A phenylalanine, flanked by a proline and a glycine, is the landmark of this site on a bacterial DUF2147 domain-containing protein. The binder facing it is a 70-residue minibinder. Every structure and every verdict on binding here is computed, not measured.

Target sequence: MKRKLLMIVLGLMAIPALAQNTPVGLWRGFDEKTGEPKFDVRIAEAGGVLNGKVEKRLTPGVKPDEVCTECPDDRKDKPRLGLEIIRGAKKSPDGDVWEGGKILDPDNGKSYSLKMTPIEGGKKMEVRGSIGPFGRTQTWVRQQ

Starting binder: SMGLRERIRLKAQKDVADLDAMYNSGLFPVTKEEMVQMFIAVMYEELPDEELDDDVMEEIFLDVFDEYNQ

In silico complex, binder last:
């Protein structure tokens, strides 16, 4: 009986190590003024390129069928749920920083240069958006 | 050569669209006060040898910002 319980525990602990120091996963962003959750973004990798889609909209009062009227390109008038807001991020050769991509604000249709840095062993991520010489950093919290 | 106030105004005119985008951002929001402080900080970085005055830079930037939003 005791050996079976140990094998179950070892199986549950095998998952986290490979995903920790990467932006790949599910991430929660928060309102900086209220501290309330605003969204979940799922970031995935294909061919060394990271893209991210809105998986959940958590701000109170959001409508489930709301579309992105201000979005440029192929995203114009697409549902905000499932919208690809992160595109083209790549790992820096110099460290555990992902950059070179863009993050889109669906409220005004503006894109920012993106920098993503996993911190605290990948439990959190610093997400910096910049335009011209101006930038601001948020902290997102890993959900998966 | 161009006077310091005119150089501040030209920089404000160059930067105002980027700062307006952040002011109206739902993703990376800034207050009007933060927007002014970001402009001032960049002015000190780009003109480190000039005798810059925070109140003068704020006045000039907000005048440019008001024009941009008309």
């Amino acid at each position: 009986m005791k050996r079976k319980l140990l094998m179950i525990v070892l199986g549950l602990m095998a998952i986290p190590a490979l995903a920790q120091n990467t932006p790949v996963g599910l991430w929660r962003g928060f309102d900086e003024k209220t501290g309330e959750p605003k969204f979940d973004v799922r970031i995935a990798e294909a061919g060394g390129v990271l893209n991210g889609k809105v998986e959940k909209r958590l701000t109170p009062g959001v409508k489930p069928d709301e579309v992105c009227t201000e979005c440029p390109d192929d995203r114009k008038d697409k549902p905000r749920l499932g919208l690809e807001i992160i595109r083209g991020a790549k790992k820096s050769p110099d460290g555990d920083v992902w950059e070179g991509g863009k993050i889109l604000d669906p409220d005004n249709g503006k894109s920012y240069s993106l920098k993503m840095t996993p911190i605290e062993g990948g439990k959190k991520m610093e997400v910096r958006g910049s335009i011209g010489p101006f930038g601001r950093t948020q902290t997102w919290v890993r959900q998966q | 050569s161009m006077g310091l106030r005119e150089r501040i105004r030209l920089k404000a005119q160059k930067d105002v669209a980027d700062l307006d985008a952040m002011y109206n951002s739902g993703l990376f929001p800034v207050t009007k006060e933060e927007m002014v402080q970001m402009f001032i900080a960049v002015m000190y970085e780009e003109l480190p040898d000039e005798e810059l005055d925070d109140d003068v830079m704020e006045e000039i930037f907000l005048d440019v910002f008001d024009e941009y939003n008309q």

That phenylalanine is target Phe134, and binder Asp15, Asp18, Leu19 and Met22 in helix 1 gather around it, along with Met38 and Val42 in helix 2. The loop between these helices lies across target strands bearing Asp105, Tyr112 and Arg136. Each step edits the best binder so far, called the reference.

What does Met22Leu, in helix 1, do to binding? Predicted binding becomes stronger, and the edit is carried forward. Methionine rests against target Ile131, Phe134 and Gly135, while leucine trades Gly135 for Tyr112. Its branched, less flexible side chain probably fits this hydrophobic patch better.

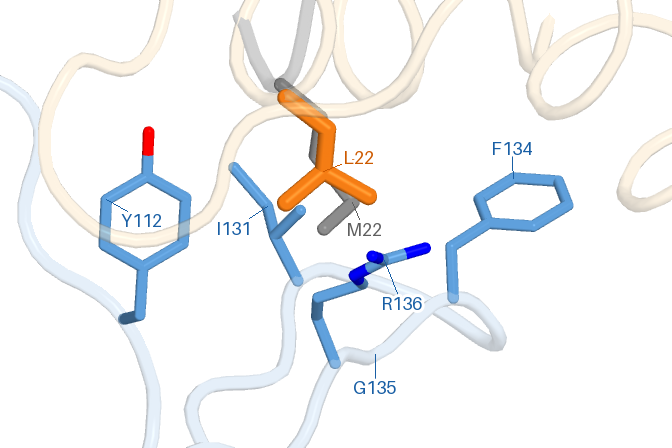
Met22Leu by target Tyr112, Ile131 and Phe134, with the old side chain gray, the new orange and target residues blue. Dashes in these pictures mark polar contacts in a single prediction; the description keeps to bonds found in a majority of the models.

Is it fair to say that Leu27Lys outperforms the reference? No, it is predicted to do far worse. This loop leucine nestles against target Phe39, Ile103 and Asp105. Lysine loses both hydrophobic partners and the backbone hydrogen bond to Asp105, keeping the one to target Gln138. Despite the nearby acid, the spot seems to need a nonpolar side chain.

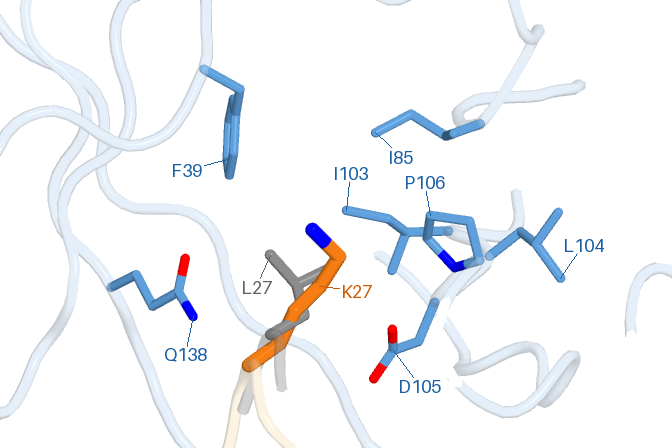
Leu27Lys with target Phe39, Ile103, Asp105 and Gln138.

Is the Phe28Glu variant predicted to bind more strongly? No, it appears far weaker. The loop's phenylalanine sits among target Ile103, Tyr112, Arg128, Gly129, Arg136 and Gln138. With glutamate the binder cannot be placed reliably, which suggests that the ring anchors it.

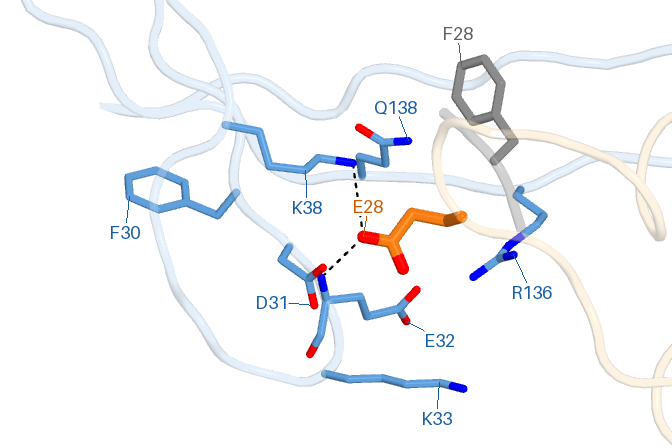
Phe28Glu with target Lys38, Arg136 and Gln138.

Does Ser25Asn leave binding unchanged? No, predicted binding goes down. The loop serine hydrogen-bonds to target Asp105, whereas asparagine only grazes target Asn108, Lys110 and Tyr112. Binder Ala21 also loses its backbone hydrogen bond to Asn108. The short hydroxyl side chain probably has just the reach needed.

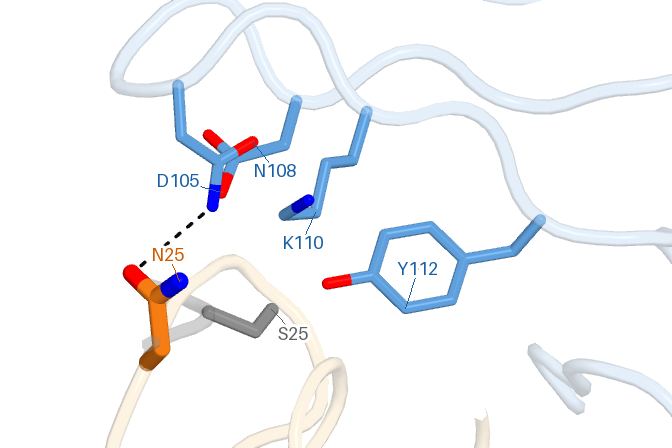
Ser25Asn among target Asp105, Asn108, Lys110 and Tyr112.

What follows from Val30Gln, further along the loop? Modelled binding becomes much weaker. Glutamine leans on target Arg136, which valine only brushes in this reference, but binder Ala21 again loses its bond to target Asn108. The longer side chain may disturb how the loop sits.

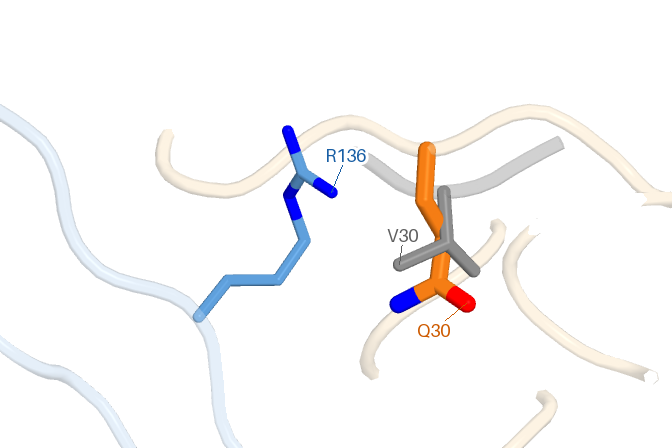
Val30Gln beside target Arg136.

Does Glu51Pro outperform the reference? No, the two are predicted to be on par. Neither residue makes lasting contact with the target from this later loop, which may be why losing a charge and stiffening the backbone matter little.

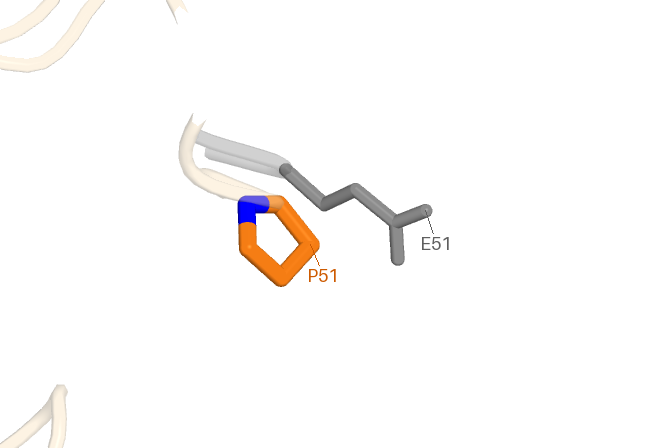
Glu51Pro, with no target residue near enough to draw.

Should Phe39Ser, in the binder's helix 2, bind more strongly? No, it is predicted to be comparable. Both side chains merely skim target Phe134, so this ring apparently adds little to the interface.

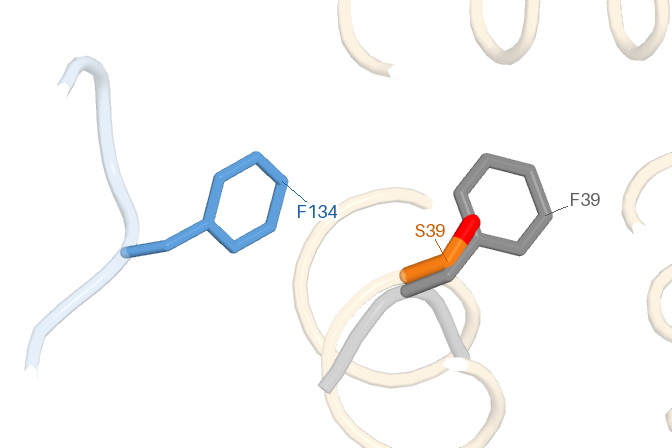
Binder Phe39Ser near target Phe134.

Is binding the same after Glu34Trp? No, predicted binding drops sharply. Glutamate reaches from helix 2 to form a salt bridge with target Arg136. Tryptophan lies against target Gly135 and Arg136 instead, and its bulk seems a poor substitute for a polar partner.

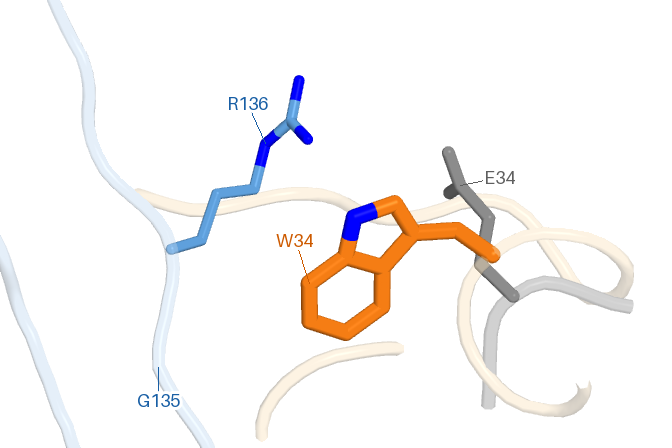
Glu34Trp beside target Gly135 and Arg136.

How does Phe39Gly affect binding? The prediction is essentially unchanged. Glycine, like phenylalanine, has only glancing contact with target Phe134. This again suggests a peripheral position, although glycine generally makes a helix less stable.

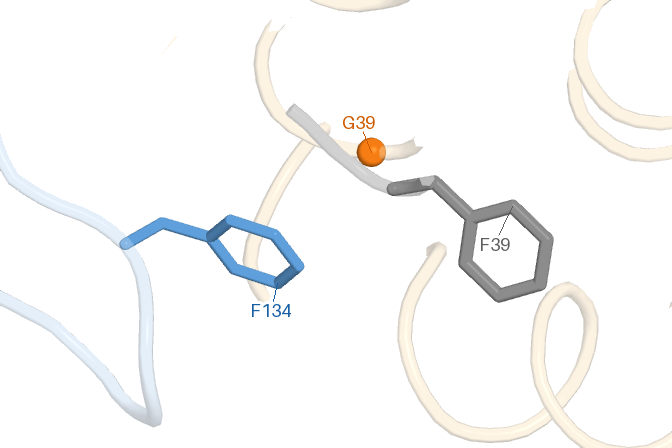
Binder Phe39Gly near target Phe134.

Can Leu19Lys be said to beat the reference? No, its predicted binding falls far short. Leucine in helix 1 presses on target Phe134, and with lysine no dependable binding arrangement emerges. Putting a charge into this hydrophobic contact is the likely cost.

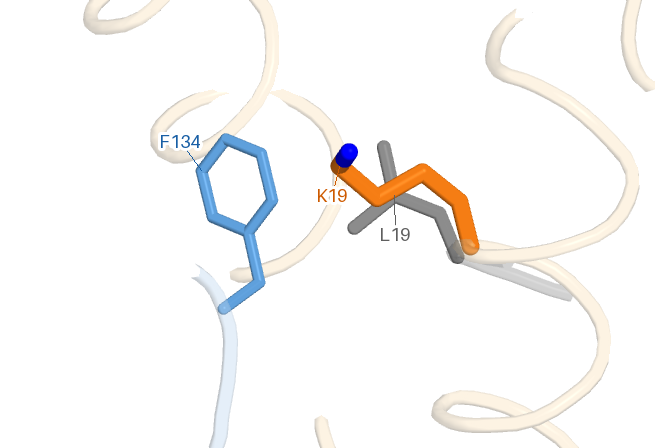
Leu19Lys with target Phe134.

Is Leu22Arg expected to bind more tightly? No, it appears much weaker. Arginine keeps target Tyr112 and Ile131 but leaves Phe134, reaching Lys110 and hydrogen-bonding to the Ser111 backbone. The binder shifts: its Asp15 and Asp18 come off Phe134, and Asp18 trades Ile131 for a salt bridge with Lys110. New contacts from binder Asn24 to target Lys33 and binder Gln37 to Phe134 apparently cannot replace the lost packing.

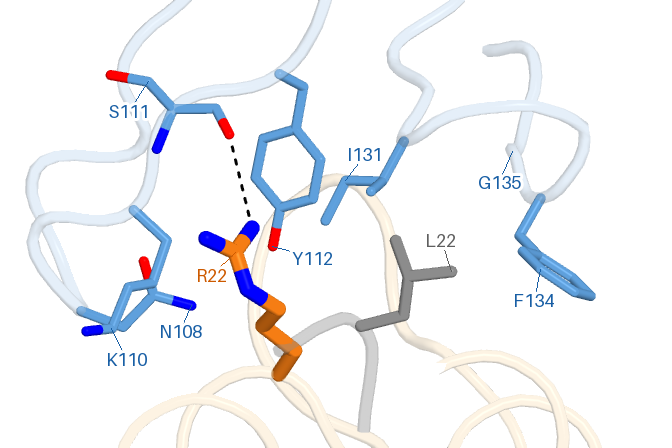
Leu22Arg among target Lys110, Ser111, Tyr112, Ile131 and Phe134.

Does Asp15Tyr leave binding as it is? No, predicted binding goes up, and the edit joins Met22Leu in the reference. Aspartate in helix 1 touches only target Phe134, while tyrosine covers Pro133 too. An aromatic face probably suits these nonpolar rings better than a carboxylate does.

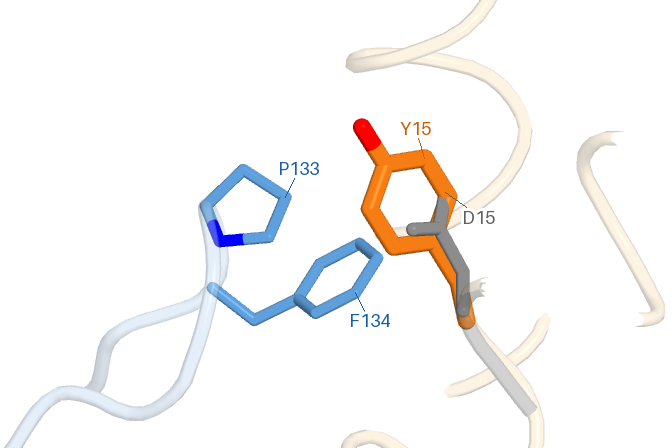
Asp15Tyr beside target Pro133 and Phe134.

What is the consequence of Ala21Phe, in helix 1? Computed binding becomes weaker. The backbone hydrogen bonds to target Asn108 and Tyr112 remain, and the ring adds packing against target Lys110 and Ile131. These contacts do not explain the decline.

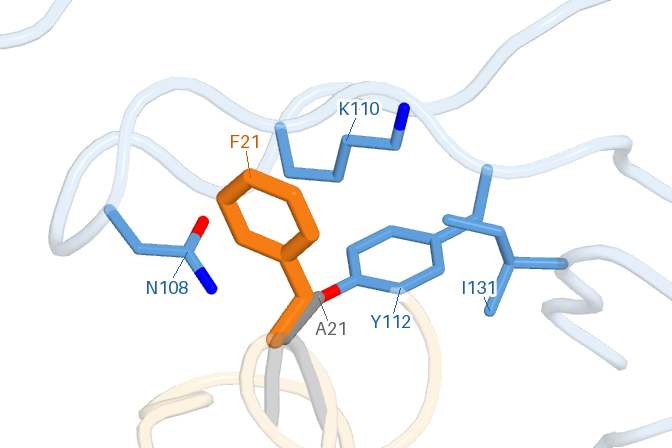
Ala21Phe among target Asn108, Lys110, Tyr112 and Ile131.

Does Val42Ile do better than the reference? No, predicted performance is level. Both residues meet target Pro133 and Phe134 from helix 2. Binder Pro29 loses its backbone hydrogen bond to target Arg136, with no evident net cost.

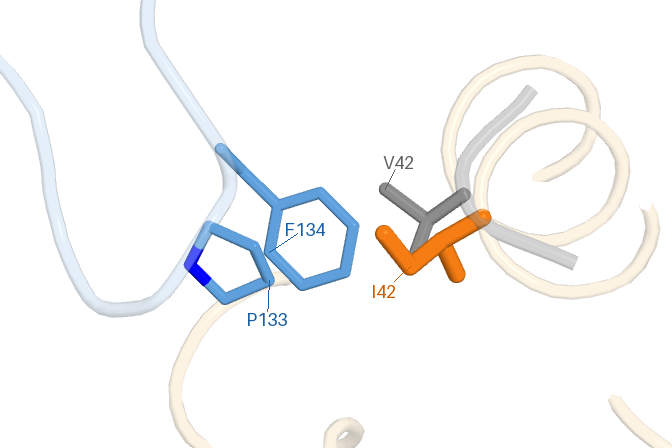
Val42Ile beside target Pro133 and Phe134.

Is stronger binding predicted for Phe28Gln? No, it appears far weaker. Glutamine retains target Arg136 and Gln138 but loses Ile103, Tyr112, Arg128 and Gly129. Since a neutral replacement suffers as glutamate does, the missing ring is a likelier cause than charge alone.

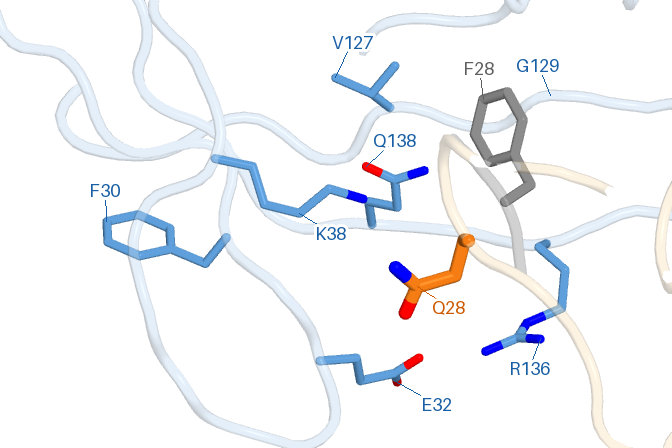
Phe28Gln with target Gly129, Arg136 and Gln138.

Is binding unchanged by Ala21Val? Yes, the prediction is about the same. Valine gives up alanine's backbone hydrogen bonds but settles against target Lys110, Tyr112 and Ile131, while binder Ser25 gains a hydrogen bond to Tyr112. Gains and losses may cancel, and alanine stays.

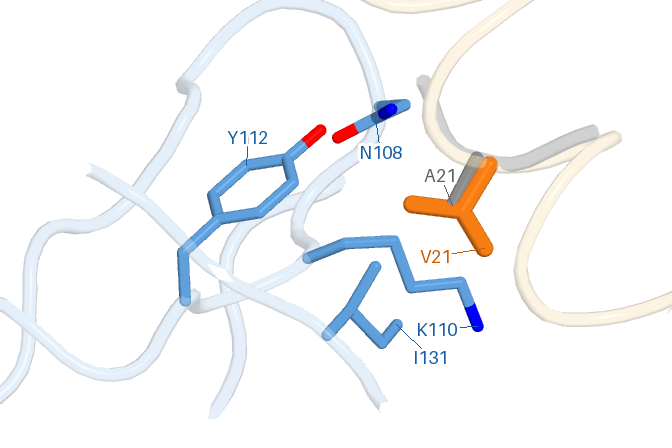
Ala21Val among target Asn108, Lys110, Tyr112 and Ile131.

What effect does Val42Trp have on binding? Essentially none is predicted. Tryptophan contacts target Pro133 and Phe134, as valine and isoleucine do, so the position seems to have room for bulk without rewarding it.

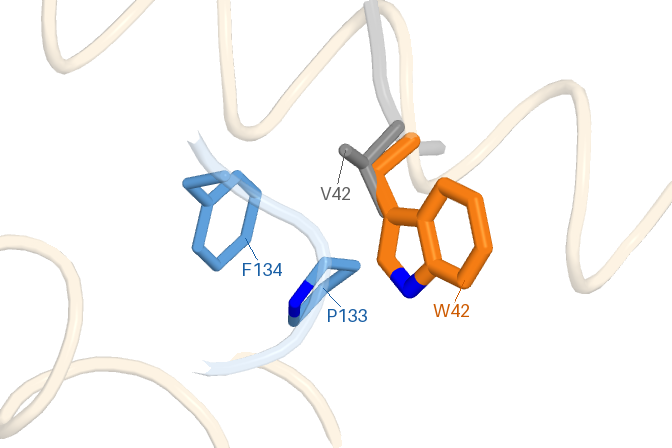
Val42Trp beside target Pro133 and Phe134.

Is it true that Val30Trp outperforms the reference? No, it is predicted to trail by a wide margin. Valine rests on target Arg136, and tryptophan adds Gly135. That alone does not explain the loss, but together with the glutamine result it suggests that this loop position needs a compact residue.

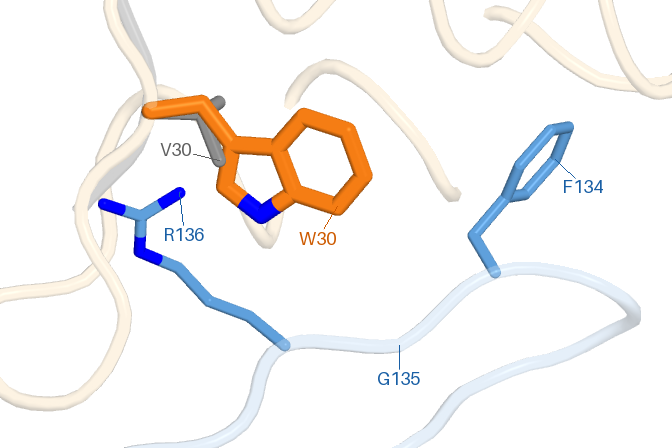
Val30Trp with target Phe134, Gly135 and Arg136.

Is Glu34Gln predicted to bind more strongly? No, it appears comparable, and glutamate stays. The salt bridge to target Arg136 becomes a hydrogen bond. Set beside the tryptophan result, this implies that a polar partner of suitable size matters more than the charge.

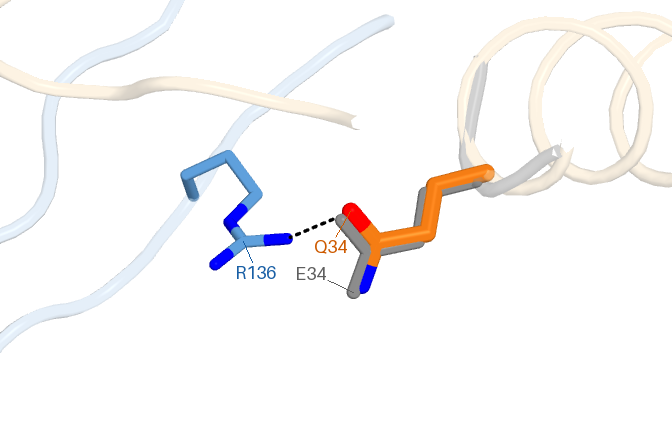
Glu34Gln beside target Arg136.

Which design comes out best? It is Met22Leu/Asp15Tyr, which is predicted to bind far better than the starting binder and has a confidently modelled interface.

Final binder: SMGLRERIRLKAQKYVADLDALYNSGLFPVTKEEMVQMFIAVMYEELPDEELDDDVMEEIFLDVFDEYNQ

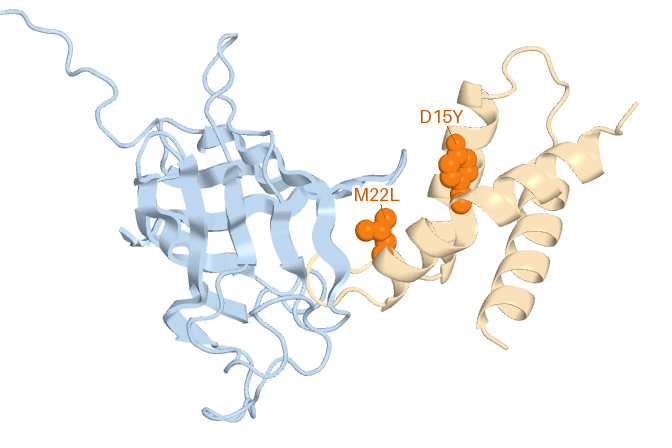
The final complex, with the target pale blue, the binder pale orange and binder Tyr15 and Leu22 as orange spheres.

What, then, does this target want from a binder? The predictions favor a hydrophobic cover over target Ile131, Pro133 and Phe134, with tyrosine at binder position 15 and leucines at 19 and 22, the latter also reaching target Tyr112. Binder Met38 and Val42 complete the cover. In the binder's loop they favor aromatic Phe28, nonpolar Leu27 and compact Val30, with Ser25 hydrogen-bonding to target Asp105. Target Arg136 is well served by glutamate or glutamine at binder position 34.

What should a binder avoid? The predictions disfavor positive charges at its positions 19, 22 and 27, polar replacements for Phe28, asparagine at 25, long or bulky side chains at 30, and large rings at 21 or 34, even when these add contacts. Binder positions 39, 42 and 51 tolerate the edits tried but offer no predicted gain.